Side-chain variation in an antibody Fv modelled against a Streptomyces DUF1918 protein

The starting design is an antibody Fv that sits against a largely loop-built surface of a DUF1918 domain-containing protein from Streptomyces.

Target sequence: MTRSSMLHREHRWLGREVEDTATGRRGTLRAIAPDGDKPRPVAWLIPTGGGTEWTTDPASLANPAPLTPDTPPAS

Starting design: VH: EVQLVQSGAEVKKPGSSVKVSCKASGYTFTDYSMHWVRQAPGQGLEWIGEILPEDGGTNYNQKFKDRATLTVDKSTSTAYMELSSLRSEDTAVYYCARFEGHSPKLAGFDIWGQGTLVTVSS VL: DIQMTQSPSSVSASVGDRVTITCKASQGIYGGLAWYQQKPGKSPKLLIYATNKLASGVPSRFSDSGSGTDFTLTISSLQPEDFATYFCQQNFFIPDTFGGGTKVEIK

Predicted complex (target, then binder):
Amino acid sequence: MTRSSMLHREHRWLGREVEDTATGRRGTLRAIAPDGDKPRPVAWLIPTGGGTEWTTDPASLANPAPLTPDTPPAS
Amino acid sequence: EVQLVQSGAEVKKPGSSVKVSCKASGYTFTDYSMHWVRQAPGQGLEWIGEILPEDGGTNYNQKFKDRATLTVDKSTSTAYMELSSLRSEDTAVYYCARFEGHSPKLAGFDIWGQGTLVTVSS
Amino acid sequence: DIQMTQSPSSVSASVGDRVTITCKASQGIYGGLAWYQQKPGKSPKLLIYATNKLASGVPSRFSDSGSGTDFTLTISSLQPEDFATYFCQQNFFIPDTFGGGTKVEIK
């Protein structure tokens, strides 16, 4: 077990498509969770239509879309 | 003019339920999430939960998840908060508040209802 | 849940005084901080959101600063209409959580 690697917090937009204003991309917010040795949790985004997840600063998230039928509701 | 107008004060017995309404006007109801916050007498503010009228999606404070239900009626631009199994510590002023969910950063509660006093006493 | 520790719980001040209120989050909140003013018998009123953004109609004597977990609201020159209770709020993570409040009173 690691001491604090799971600083996982509930974000109000989990499961919603959001904009990453740092890159101009949109993706589904999967989690705010640690990324390796980074000092603070980051936002994990899944590209619409598939592809490689990317990470961004959680403060860069904006413009959530409504939930779709194939998107799980946020917990 | 943007307004949130809440239903009137209620006196309830322990074990019963209350349903508070919040009618929005002056803005597009489905563009903003609606939040519910309470304030016990002489106490601070406590977040109950939120609902996005566009799709009915909710988030609850886990403290209230088994007892609170948030709903909307888009046709009347009205949000509702129902709290069941009332206890004396649920005595508080209950507020609805609008939150901007589309900005580049999370905002704040820019418009509040006038508050609804719910008194729970035997 | 993220604890918001606000201090002081009250302050007694005169018109013209500089008033400083602090708020500490138990974890980083990525700038999702707001400040509210509440007068007796009234709903809270938004003053500042997203750290450093004044709400519409709020005088420039209100400002905040801070990052990470430590935040400060400053009223640069207290006016008669500023006597009220002030609350901080983190709204980045659910549940939203509020500081315990600071009552600013006439000396």

Binder residues carry the prefix H: (heavy chain) or L: (light chain), target residues carry none, and numbering is sequential along each chain. H:E50 and L:D96 form salt bridges with R12, while H:F99 and L:I94 rest against it. H:D55 pairs with R16, and L:Y30, L:F92 and L:F93 together cover R9, H11, I32, P58 and A59. All structures and effects come from comparing computed models, not from measurement.

The first variant combines D to M at position H:55, N to Q at H:59, H to T at H:102 and F to W at L:92. Predicted affinity drops steeply, so the starting design remains the parent sequence, the best so far. No reliable pose emerges, although methionine could not keep the salt bridge to R16.

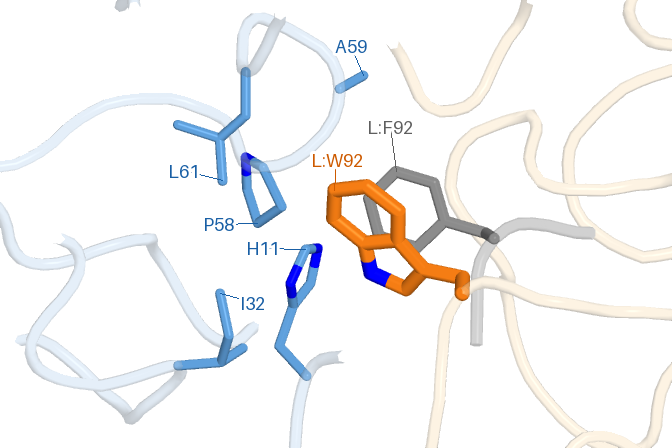
F to W at L:92 near H11, I32 and P58, with the old side chain gray, the new one orange and target residues blue. Dashes in these pictures mark polar contacts in a single prediction; a bond that most other predictions lack is treated as absent in the text.

After E to D at position H:50, K to M at H:105, F to W at L:93 and I to E at L:94, modelled affinity is far lower. The binder's placement is uncertain. A shorter acid may miss R12, and glutamate at L:94 may repel E10, but neither effect is isolated.

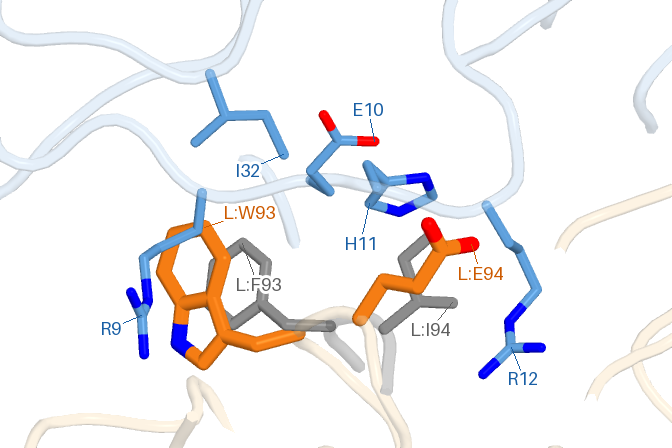
I to E at L:94 and F to W at L:93, overlaid on the parent pose near R9, E10 and R12.

With L to I at position H:52, G to F at H:101, N to D at L:91 and I to L at L:94, expected affinity rises above that of the parent sequence. Where glycine only grazes W13 and P64, H:F101 lies against R12, W13, R16 and P64, and its backbone hydrogen-bonds to W13. L:L94 adds contact with H11, L:D91 keeps the backbone bond to R12, and H:I52 stays marginal. The pose shifts, and H:E50 loses its packing against R12. Added nonpolar coverage plausibly helps, though no single mutation can be credited. All four carry forward.

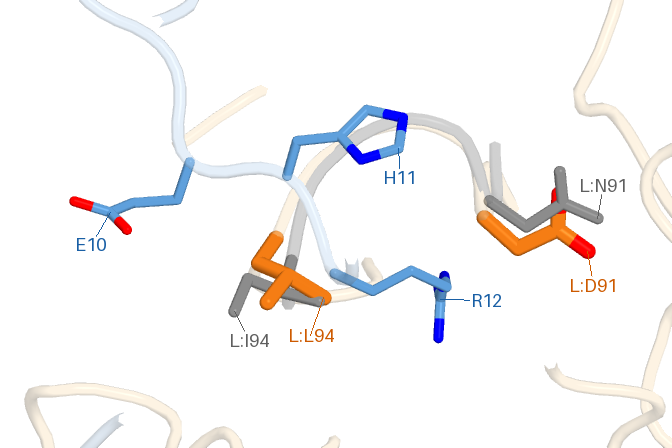
I to L at L:94 and N to D at L:91 beside E10, H11 and R12.

Following Q to R at position L:27, the complex shows severely impaired predicted binding. Glutamine hydrogen-bonds to R9, whereas arginine sets a positive charge beside it, suggesting repulsion. H:E50 regains its packing against R12, but H:F99 and H:F101 lose theirs, and the bond to W13 disappears.

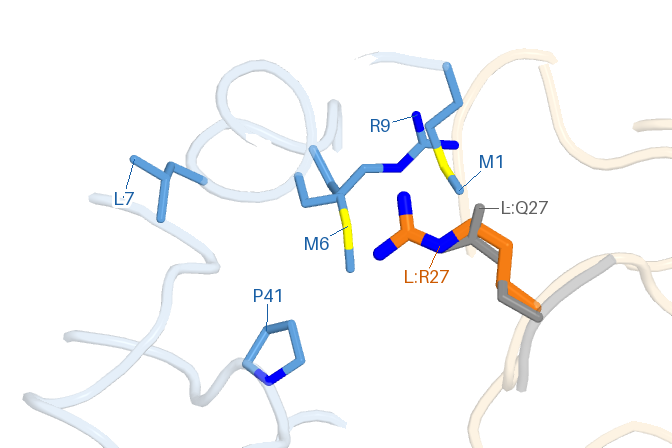
Q to R at L:27 near M6, L7 and R9.

The combination of I to Y at position H:52, N to D at H:59, H to W at H:102 and L to K at L:94 is computed to be highly unfavorable for binding. No dependable structure shows why. One possibility is that lysine, replacing a leucine that touches E10, H11 and R12, brings positive charge too near the arginine.

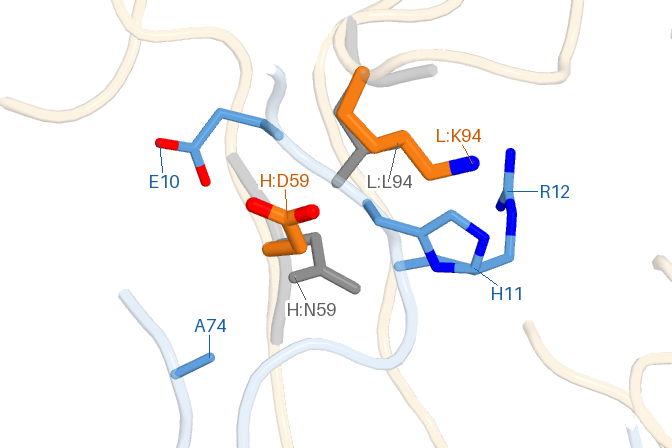
L to K at L:94 and N to D at H:59, overlaid on the parent pose near E10, H11 and R12.

Against the parent sequence, a variant with E to R at position H:50, Y to F at L:30, F to Y at L:92 and L to Q at L:94 is predicted to bind much more weakly. It cannot be placed reliably. Reversing the charge of a salt-bridge partner of R12 is a likely contributor.

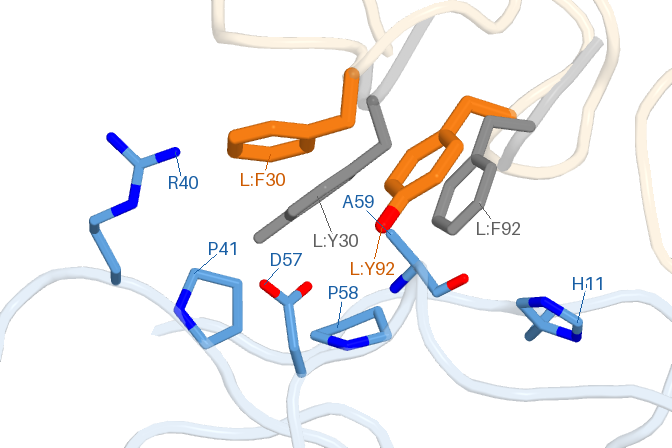
F to Y at L:92 and Y to F at L:30, overlaid on the parent pose near H11, P58 and A59.

For D to Q at position H:55, predicted affinity goes down sharply. Aspartate pairs with R16 and hydrogen-bonds to the backbone of L67, while the variant has no trustworthy pose. Glutamine is polar but neutral and longer, which suggests that charge, short reach or both matter here.

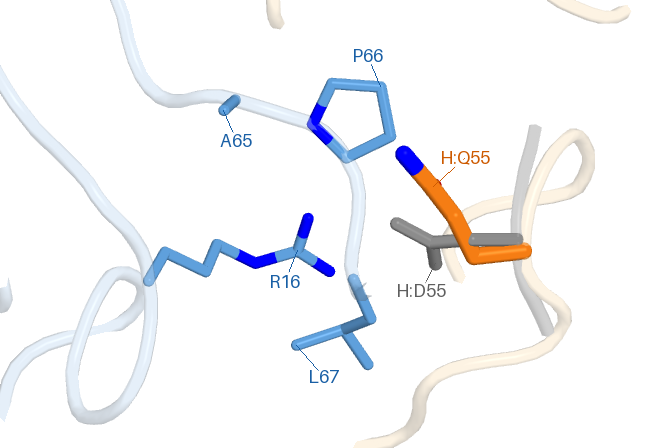
D to Q at H:55, overlaid on the parent pose near R16 and L67.

After F to H at position L:92, computed affinity is lower. Phenylalanine covers H11, P58 and A59, but histidine only brushes H11. The binder shifts and L:Y30 leaves A59, although H:D55 reaches P66 and the L:G28 backbone bonds to R9. A smaller, more polar ring seems a poor match for the proline and alanine.

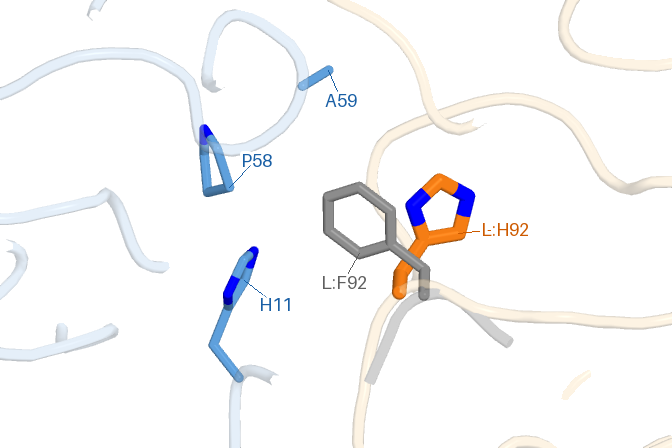
F to H at L:92 beside H11, P58 and A59.

With E to V at position H:50, expected affinity sinks far below that of the parent sequence. No clear binding mode results. Valine is short and uncharged, so losing the salt bridge to R12 is the probable cause.

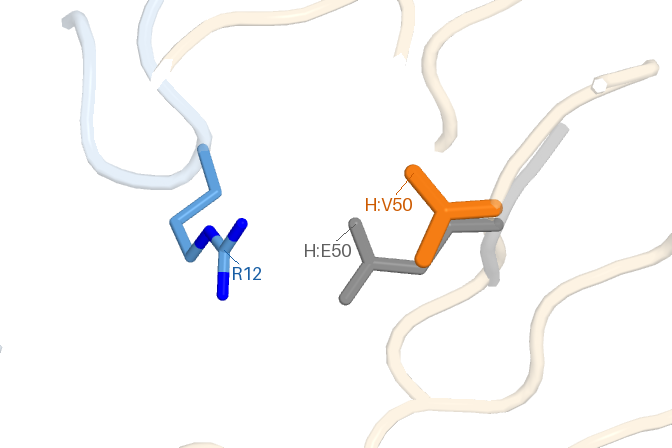
E to V at H:50 beside R12.

Following F to K at position H:99, D to Y at L:91 and F to K at L:93, modelled binding is greatly impaired. The new contacts are uncertain, but lysines replace rings that lie against R12 and R9, plausibly exchanging packing for repulsion.

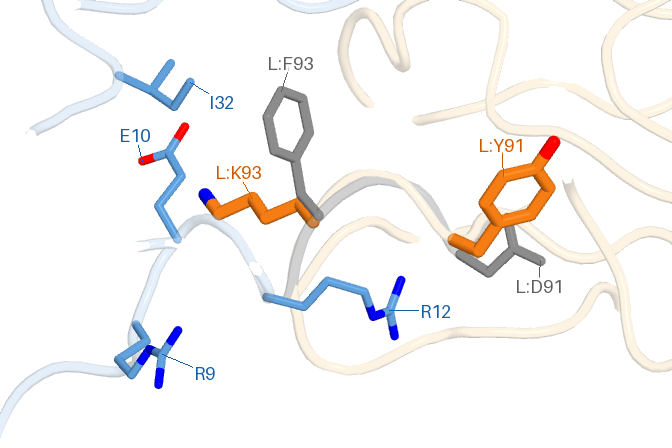
F to K at L:93 and D to Y at L:91 near R9, R12 and I32.

The predicted effect of D to W at position H:55 is strongly unfavorable for binding. The model settles on no convincing arrangement. Bulky tryptophan, like glutamine, cannot form the salt bridge to R16, supporting a preference for a small acid.

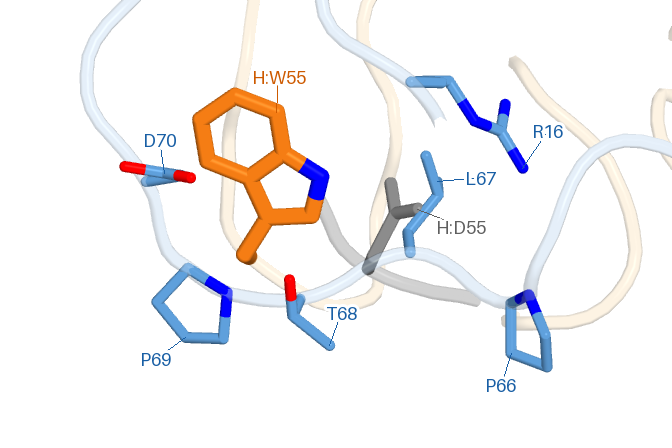
D to W at H:55 near R16, P66 and L67.

The variant with F to M at position L:92 is expected to bind about as well as the parent sequence, which is retained. Methionine gives up H11 but, unlike histidine, holds P58 and A59, so nonpolar character may matter more than a ring. In the shifted pose, H:E50 packs against R12 and L:F93 against P58, perhaps offsetting contacts that H:F99 and H:F101 lose around R12 and W13.

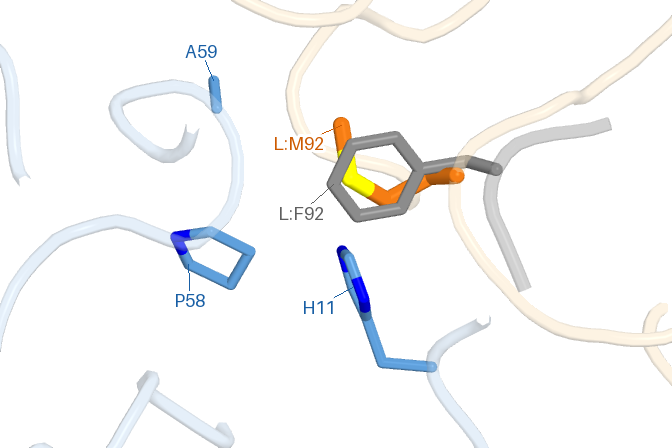
F to M at L:92 beside H11, P58 and A59.

For I to W at position H:52, F to Q at H:99, Q to D at L:27 and F to W at L:92, predicted affinity stays about the same. H:W52 extends over W13, R16 and P64, and L:D27 forms a salt bridge with R9. However, H:Q99 scarcely reaches R12, L:W92 keeps only H11, and H:F101 leaves R12 and W13. Gains and losses may cancel, and none of these mutations is kept.

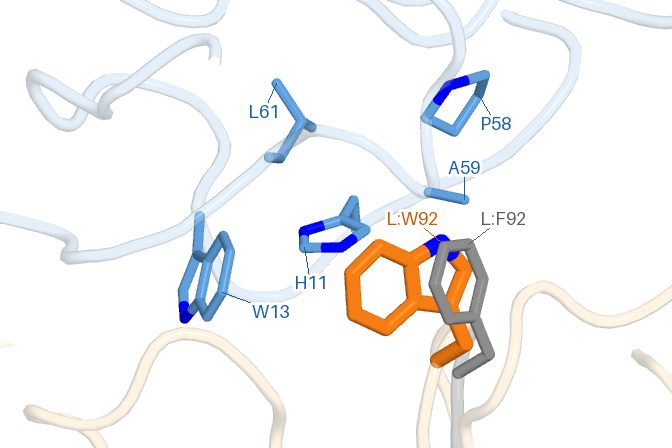
F to W at L:92 near H11, W13 and P58.

After F to M at position H:99, modelled affinity is higher, and this variant becomes the parent sequence. Methionine preserves the contact with R12, against which H:E50 now also packs. H:D55 gains P66, and H:F101 trades R12 and W13 for A65. A flexible nonpolar chain may let its neighbors settle better, though the contacts alone do not establish this.

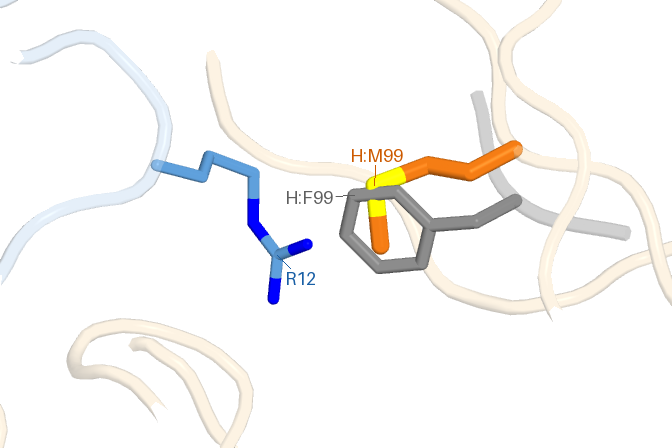
F to M at H:99 beside R12.

With I to V at position H:52, S to T at H:103 and Y to F at L:30, expected affinity climbs above that of the parent sequence, and all three carry forward. H:V52 still only skims R16, and H:T103 preserves a backbone-to-backbone bond with N63. L:F30 replaces tyrosine's hydrogen bond to the P41 backbone with packing against that residue, while keeping R40, P58 and A59. This is the clearest contact change, but its contribution is not isolated.

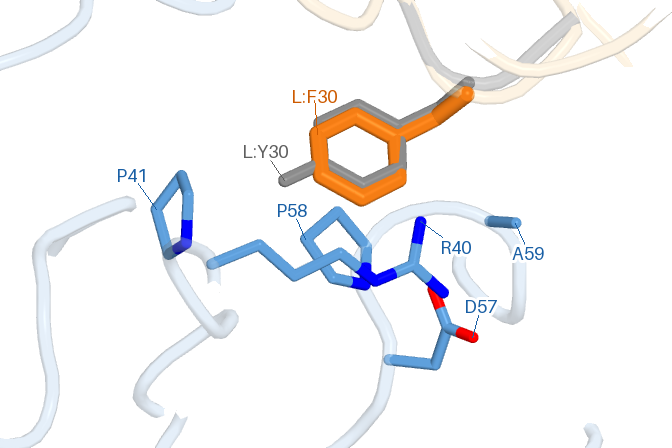
Y to F at L:30 near R40, P41, P58 and A59.

Following E to R at position H:50, N to D at H:59 and F to Y at L:92, the complex shows heavily impaired predicted binding. Its geometry is unresolved. The replaced residues pair with R12, bond to its backbone and cover H11 and P58, respectively, and charge reversal beside R12 is again a reasonable suspect.

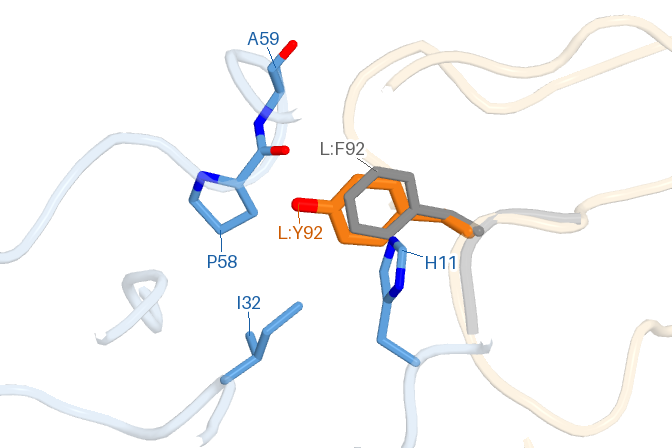
F to Y at L:92, overlaid on the parent pose near H11, I32 and P58.

The best design overall carries H:V52, H:M99, H:F101, H:T103, L:F30, L:D91 and L:L94, and its predicted binding is far better than that of the starting design.

Best design: VH: EVQLVQSGAEVKKPGSSVKVSCKASGYTFTDYSMHWVRQAPGQGLEWIGEIVPEDGGTNYNQKFKDRATLTVDKSTSTAYMELSSLRSEDTAVYYCARMEFHTPKLAGFDIWGQGTLVTVSS VL: DIQMTQSPSSVSASVGDRVTITCKASQGIFGGLAWYQQKPGKSPKLLIYATNKLASGVPSRFSDSGSGTDFTLTISSLQPEDFATYFCQQDFFLPDTFGGGTKVEIK

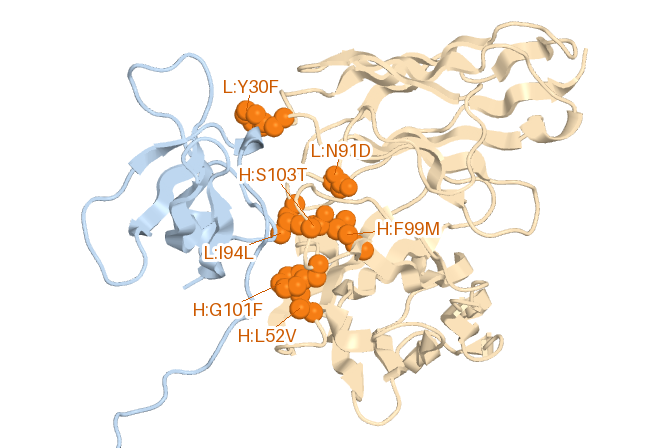
The whole final complex, with the target pale blue, the binder pale orange and side chains that differ from the start as orange spheres.

The predictions favor a binder that meets this target's arginines with acids: glutamate at H:50 for R12 and aspartate at H:55 for R16, with the untested L:D96 providing a second bridge to R12. Around these they favor nonpolar packing, with methionine over phenylalanine at H:99 and either residue at L:92. Phenylalanine at H:101 and L:30 and leucine at L:94 fit the same pattern, though their support comes only from combined mutations. The predictions argue against removing the acid at H:50 or H:55, placing histidine at L:92, and bringing positive charge near R9 or, less directly, R12.